The target is the co-chaperonin GroES.

Target sequence: MKVKPLGDRVLVKPDAVETKTAGGIIIPDTAQEKTQRGVVVAVGDDKEKIKVSVGQKVIHDKYAGTQIQIDGVDHLILKSNDLVAVVE

Starting nanobody, numbered sequentially rather than by an antibody scheme: QVQLVESGGGLVQAGGSLRLSCAVSGRIGPDYAIGWFRQAPGKEREFVATIDWSGGSTLYADSVKGRFTISRDTAKNMVFLQMNSLKIEDTALYYCAVDFLASGRLSSNEKEYYYWGQGTQVTVSS

Backbone model:
Amino acid sequence: MKVKPLGDRVLVKPDAVETKTAGGIIIPDTAQEKTQRGVVVAVGDDKEKIKVSVGQKVIHDKYAGTQIQIDGVDHLILKSNDLVAVVE
Amino acid sequence: QVQLVESGGGLVQAGGSLRLSCAVSGRIGPDYAIGWFRQAPGKEREFVATIDWSGGSTLYADSVKGRFTISRDTAKNMVFLQMNSLKIEDTALYYCAVDFLASGRLSSNEKEYYYWGQGTQVTVSS
Repeated sequence: MKVKPLGDRVLVKPDAVETKTAGGIIIPDTAQEKTQRGVVVAVGDDKEKIKVSVGQKVIHDKYAGTQIQIDGVDHLILKSNDLVAVVE
Repeated sequence: QVQLVESGGGLVQAGGSLRLSCAVSGRIGPDYAIGWFRQAPGKEREFVATIDWSGGSTLYADSVKGRFTISRDTAKNMVFLQMNSLKIEDTALYYCAVDFLASGRLSSNEKEYYYWGQGTQVTVSS
């Protein structure tokens, strides 16, 4: 299944949440950061609002966007304004 | 957005060699891998090899180790698959594809690959 975001939206694949430290200790959900990281895998057509390209790593608001599954893999559709930063 | 175009397929006798090329174009971030997959008629698509674009590390399917070599030319935005000692079972449509490395690791799982070429046919005859 292929999903193309509309307008000023982007499709983000969230980074795998690390549930263990180097020593194998499980990190509880309550210790996770409020913002989330992911990689942009598709962008919509609104060139004026979209400031990211596919393949860029981003930080986004944890509570923003619409969660969907594509072939059993979790993704987020976010408006450009819900992206907080690009990770360089 | 991202386009991948394969070339170099053809008909070759068993034991022969072929070099496939994958041209990568479009706007893409700095961290990604380009992988090769193949699909024979009536079979599921299977992983062949992948290469980390920036670091050049590689991962191969066991069935092609020692016979196939994946490489990249960063100046030309191209990835190559050198296929030696070809066998009849290597006959397939070969695709290149992009993995954006969300997991931080090279992957043999086709679900990690978001952009795909149209494929180039490799036919190995006896």

All structures and effects on binding here are computed, not measured, and reflect how a structure prediction model judged each interface.

The first trial combines Asp31Glu in CDR1 with Ser108Pro and Glu112Gln in CDR3, and is predicted to stabilize the complex. Asp31 only grazed the target's Gly55, whereas the longer Glu31 packs on target Val39 and forms a backbone hydrogen bond with that glycine. Position 108 makes no lasting contact before or after. Gln112 gives up Glu112's salt bridge to target Lys13, but the binder's Asp99 takes over the pairing and its Phe100 gains a backbone hydrogen bond to the same lysine. No mutation can be credited alone, and all three pass into the current lead.

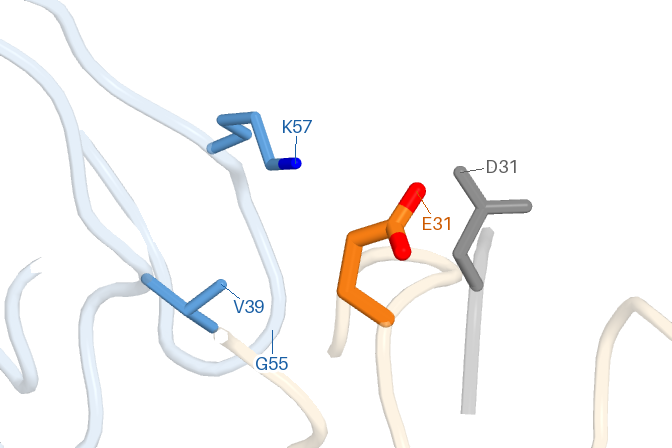
Asp31Glu beside target Val39, Gly55 and Lys57, with the old side chain gray, the new one orange and target residues blue. Only one of the repeated predictions is pictured each time, with dashes for its possible hydrogen bonds; the text counts only contacts that most of the models share.

Trial 2, Gly29Ser in CDR1, ranks far worse. Gly29 shares a backbone hydrogen bond with target Val54, and the variant has no reliably modelled pose. Serine can make the same bond, so the contacts do not explain the loss.

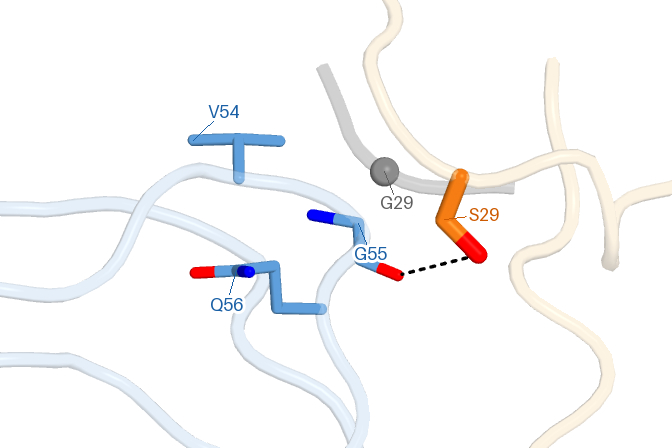
Gly29Ser near target Val54, Gly55 and Gln56.

With Tyr115Val in CDR3, trial 3 is predicted to destabilize the complex severely. Tyr115 hydrogen-bonds to the backbone of target Val41 and packs on Val54. Valine is short and has no hydroxyl, which probably explains why no convincing pose remains.

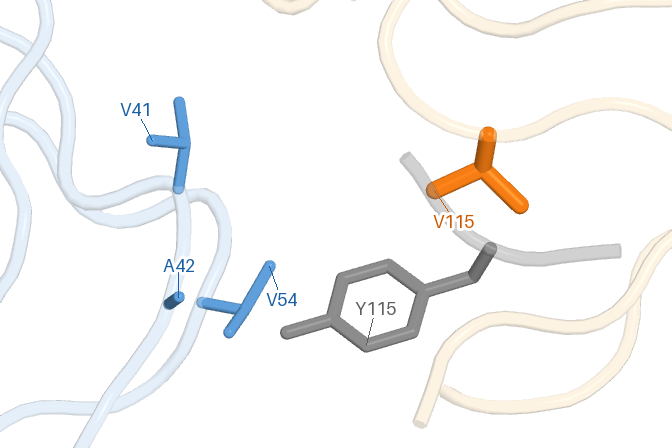
Tyr115Val near target Val41, Ala42 and Val54.

Trial 4 tries Tyr115Lys, and the modelled interaction gets much weaker. The binder cannot be placed with confidence. Lysine has length and can donate hydrogen bonds, but a flexible, charged chain seems a poor substitute for a rigid ring beside the target's valines.

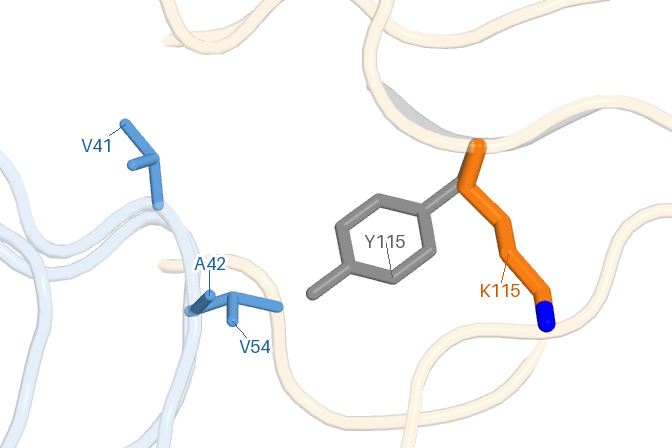
Tyr115Lys laid onto the earlier design's pose, near target Val41, Ala42 and Val54.

Glu31Pro, in trial 5, is computed to be highly unfavorable. The residue trades its contacts with target Val39 and Gly55 for packing and a backbone hydrogen bond at Lys57. Elsewhere, binder Ile28 leaves target Val54, while Asp99 and Phe100 lose their bonds to target Lys13. Proline restricts the backbone and lacks an amide hydrogen, so it may reshape CDR1 enough to disturb CDR3 as well.

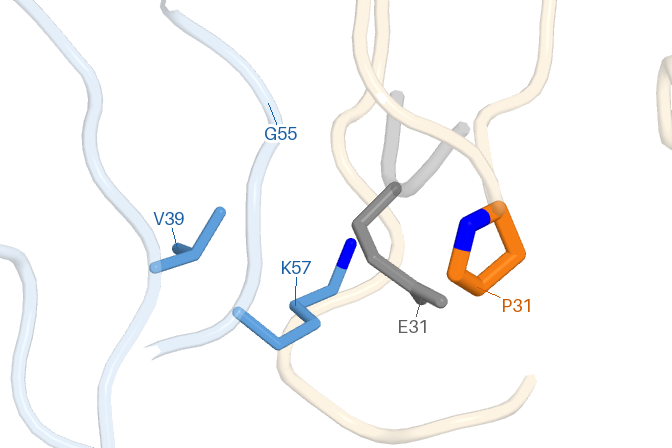
Glu31Pro near target Val39, Gly55 and Lys57.

In trial 6, Leu101Asn in CDR3 underperforms badly in silico. Leu101 only brushes target Val39, yet the variant yields no dependable pose. So light a contact hardly explains this, although leucine may help support its own loop.

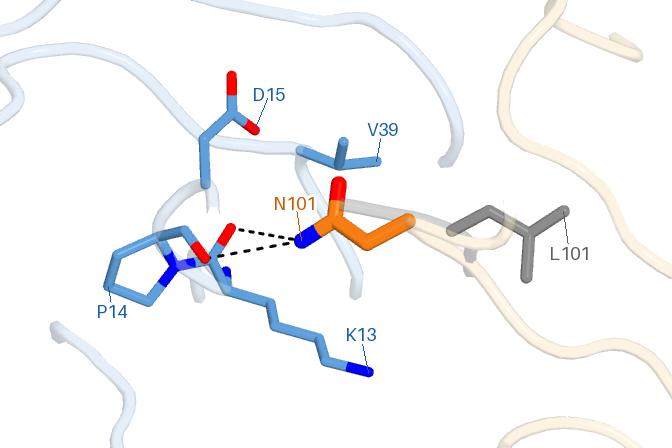
Leu101Asn near target Lys13, Pro14, Asp15 and Val39.

Trial 7 joins Gly29Ser and Tyr115Val with Gly104Asp in CDR3, and ranks far worse, with no credible pose. Gly104 had no stable contact with the target. Each of the other two mutations was damaging alone, so the result says little about aspartate at 104.

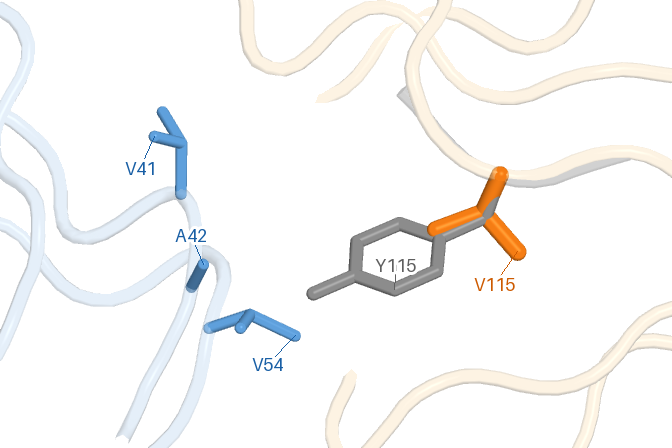
Tyr115Val laid onto the earlier design's pose, near target Val41, Ala42 and Val54.

Asp99Lys, Phe100Ala and Gln112Phe, all in CDR3, make up trial 8 and are predicted to destabilize the complex greatly. The placement becomes uncertain. Lys99 puts a positive charge where aspartate paired with target Lys13, and Ala100 removes the ring that covered target Val39, Val41, Val54 and Gly55. Phe112 adds bulk at a position that had only skimmed the target. Repulsion and lost packing are plausible causes, but cannot be separated.

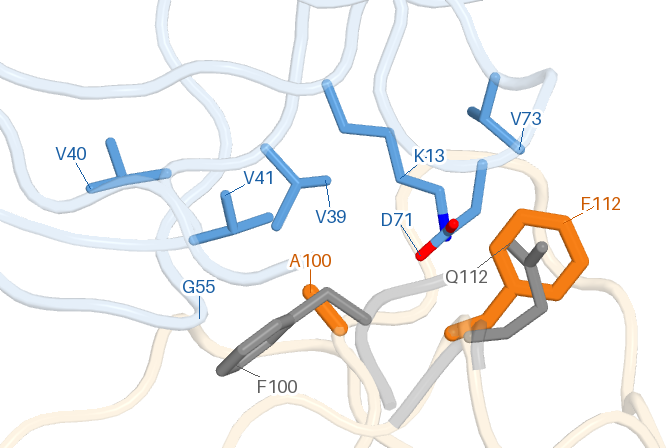
Phe100Ala and Gln112Phe laid onto the earlier design's pose, near target Lys13, Val39, Val41, Gly55, Asp71 and Val73.

Trial 9 brings together Gly29Ser, Gly55Asp in the binder's CDR2 and Ala102Pro in CDR3, and ranks about level with the current lead. Ser29 keeps the backbone bond to target Val54 and packs on Gln56, so serine can fit here in some settings. Binder position 55 stays out of steady contact. Pro102 retains alanine's packing on target Lys13 and Val39 and extends it to Pro14 and Asp15. These gains may be offset as binder Ile28 loses its packing and Glu31 its backbone bond. None of the mutations is kept.

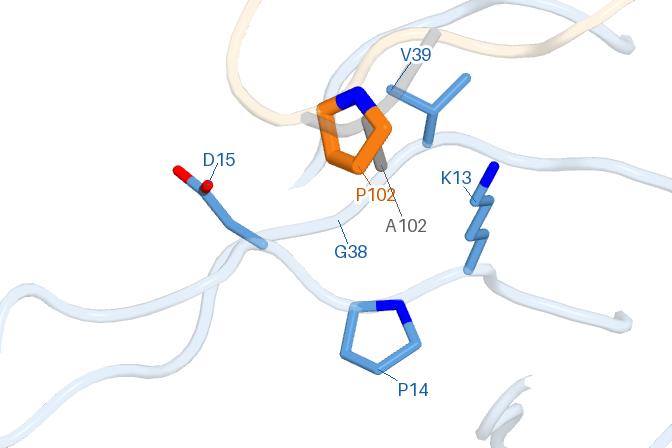
Ala102Pro near target Lys13, Pro14, Asp15 and Val39.

For Tyr115His, trial 10, the computed effect is strongly unfavorable, and no pose is well supported. Histidine is aromatic and can hydrogen-bond, but it is shorter than tyrosine and may not reach the backbone of target Val41.

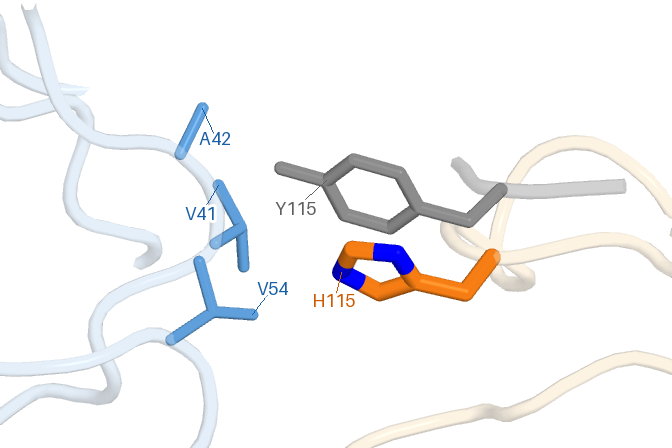
Tyr115His near target Val41, Ala42 and Val54.

Trial 11 pairs Arg27Asn in CDR1 with Gln112Arg and Tyr114Leu in CDR3, and the modelled interaction weakens sharply, leaving no trustworthy pose. Arg27 and Gln112 made only glancing contacts, whereas Tyr114 packed on target Val41 and hydrogen-bonded to His75. Leucine cannot supply that bond, and Arg112 could repel target Lys13, though neither cause is isolated.

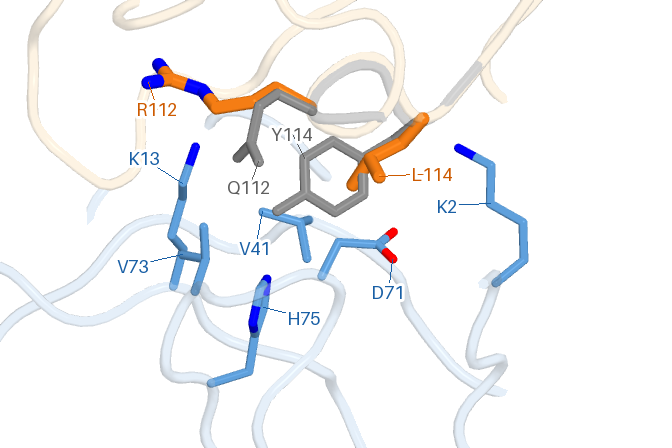
Tyr114Leu and Gln112Arg laid onto the earlier design's pose, near target Lys13, Val41, Asp71, Val73 and His75.

Trial 12 tests Gly104Asp alone, and it outperforms the current lead in silico. Where glycine made no lasting contact, aspartate forms a salt bridge with target Lys13, joining binder Asp99 at that positive charge. Neighboring Ser103 now packs on target Asp15, while binder Glu31 loses its packing on target Val39. The added charge pairing is the likely benefit, and this variant becomes the current lead.

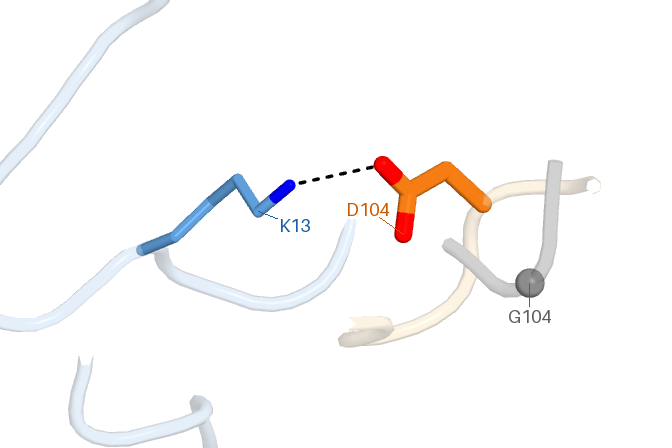
Gly104Asp beside target Lys13.

Gly29Ser returns on this background in trial 13 and again ranks far worse. With no secure pose, the backbone bond to target Val54 cannot be assessed. Glycine seems the safer residue, although the contacts do not show why serine was tolerated in trial 9.

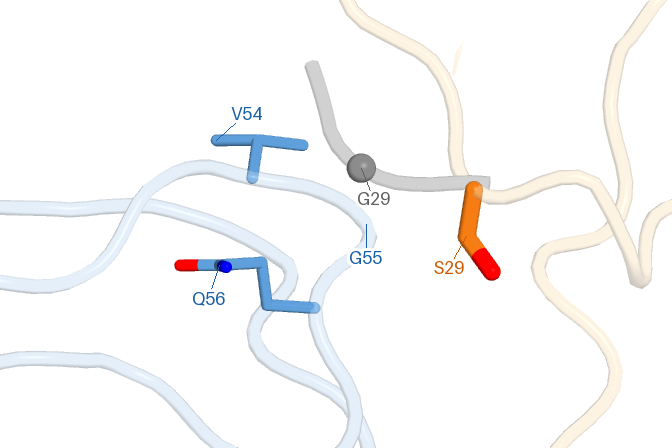
Gly29Ser near target Val54, Gly55 and Gln56.

In trial 14, the binder mutations Gly55Asp, Ala102Pro and Tyr115Val are together computed to be very unfavorable. The model settles on no clear pose. Ala102 had packed on target Lys13 and Val39, and binder Gly55 had no steady partner. Losing Tyr115's bond to target Val41 could be enough, but the other mutations may contribute.

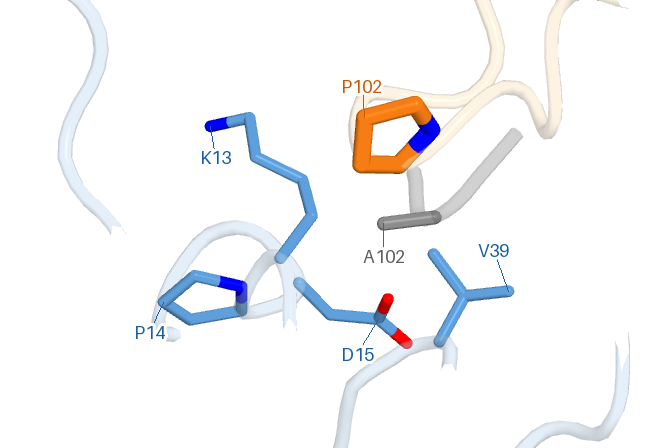
Ala102Pro near target Lys13, Pro14, Asp15 and Val39.

Tyr115Val by itself, in trial 15, underperforms by a wide margin in silico and leaves the pose unresolved. In the current lead, Tyr115 still bonds to the backbone of target Val41 but no longer packs on Val54, which suggests that the hydrogen bond is the more important role.

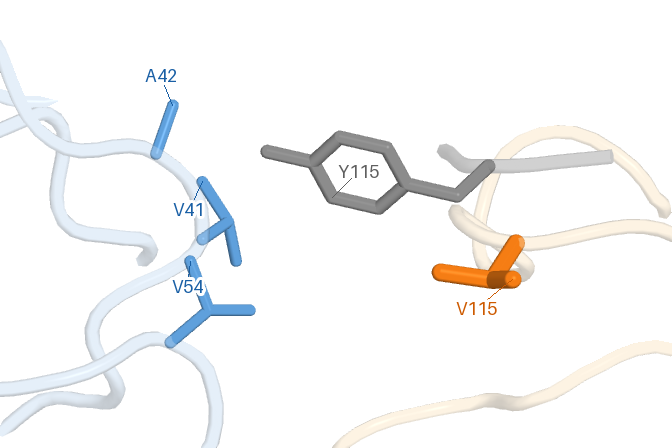
Tyr115Val near target Val41, Ala42 and Val54.

Trial 16 isolates the binder's Gly55Asp, which is predicted to destabilize the complex markedly. Neither residue makes steady contact with the target, yet the interface rearranges. Binder Glu31 and Asp104 form salt bridges with target Lys57, and Leu101 gains a backbone hydrogen bond to it. Meanwhile, binder Ile28 leaves target Val54, Glu31 loses its backbone bond to target Gly55, and Asp99 parts from target Lys13. As in trial 5, a shift toward Lys57 accompanies a poorer prediction. The effect appears indirect and dependent on context, since trial 9 tolerated this mutation.

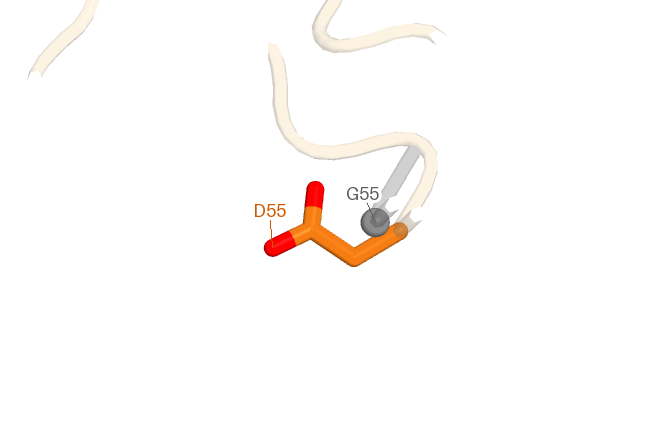
The binder's Gly55Asp, with the old binder laid onto the new pose and no target residue close enough to draw.

Trial 17 combines Pro30Leu in CDR1 with Asp104Tyr and Gln112Trp in CDR3, and ranks far worse, with no reliable placement. Tyr104 cannot keep the salt bridge to target Lys13. Pro30 and Gln112 had only brushed target Gly55 and Val73, respectively, and larger residues may crowd those sites. The share of each mutation is unknown.

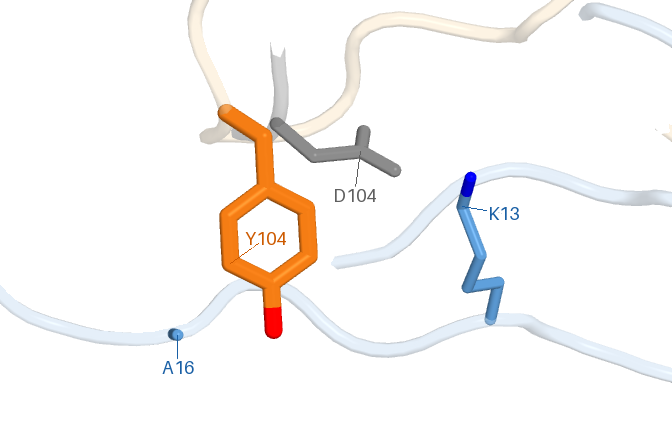
Asp104Tyr near target Lys13 and Ala16.

The best design overall is that of trial 12, carrying Asp31Glu, Gly104Asp, Ser108Pro and Glu112Gln. It ranks far better than the starting nanobody, and its predicted interface is moderately confident.

Final sequence: QVQLVESGGGLVQAGGSLRLSCAVSGRIGPEYAIGWFRQAPGKEREFVATIDWSGGSTLYADSVKGRFTISRDTAKNMVFLQMNSLKIEDTALYYCAVDFLASDRLSPNEKQYYYWGQGTQVTVSS

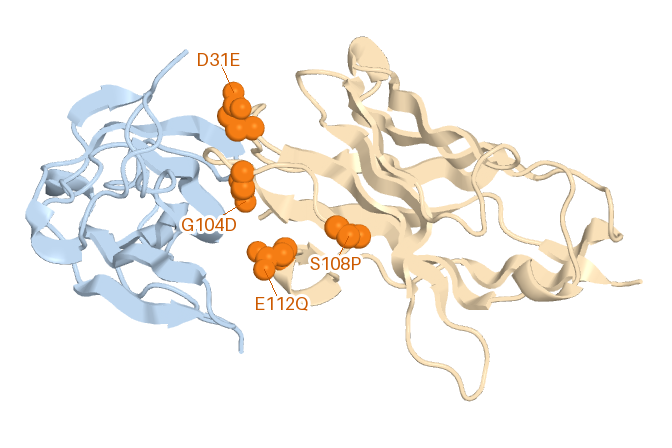
The final complex, with the target pale blue, the binder pale orange and side chains that differ from the start as orange spheres.

For this face of GroES, the predictions favor acidic side chains at binder positions 99 and 104 around target Lys13, and a large hydrophobic ring at 100 over target Val39, Val41 and Val54. Tyrosine at 115, bonded to the backbone of target Val41, has the clearest support, since valine, lysine and histidine each rank far worse. The best model also has Tyr114 bonding to target His75, and Gly29 and Glu31 pairing with the backbone of target Val54 and Gly55, aided by packing from binder Ile28.

The predictions argue against proline at binder position 31, asparagine at 101, and trading the Lys13 contacts for ones with target Lys57. Serine at 29 and aspartate at binder position 55 are disfavored on their own. Large residues at 112 and a positive charge at 99 look risky, though they were tried only in combinations.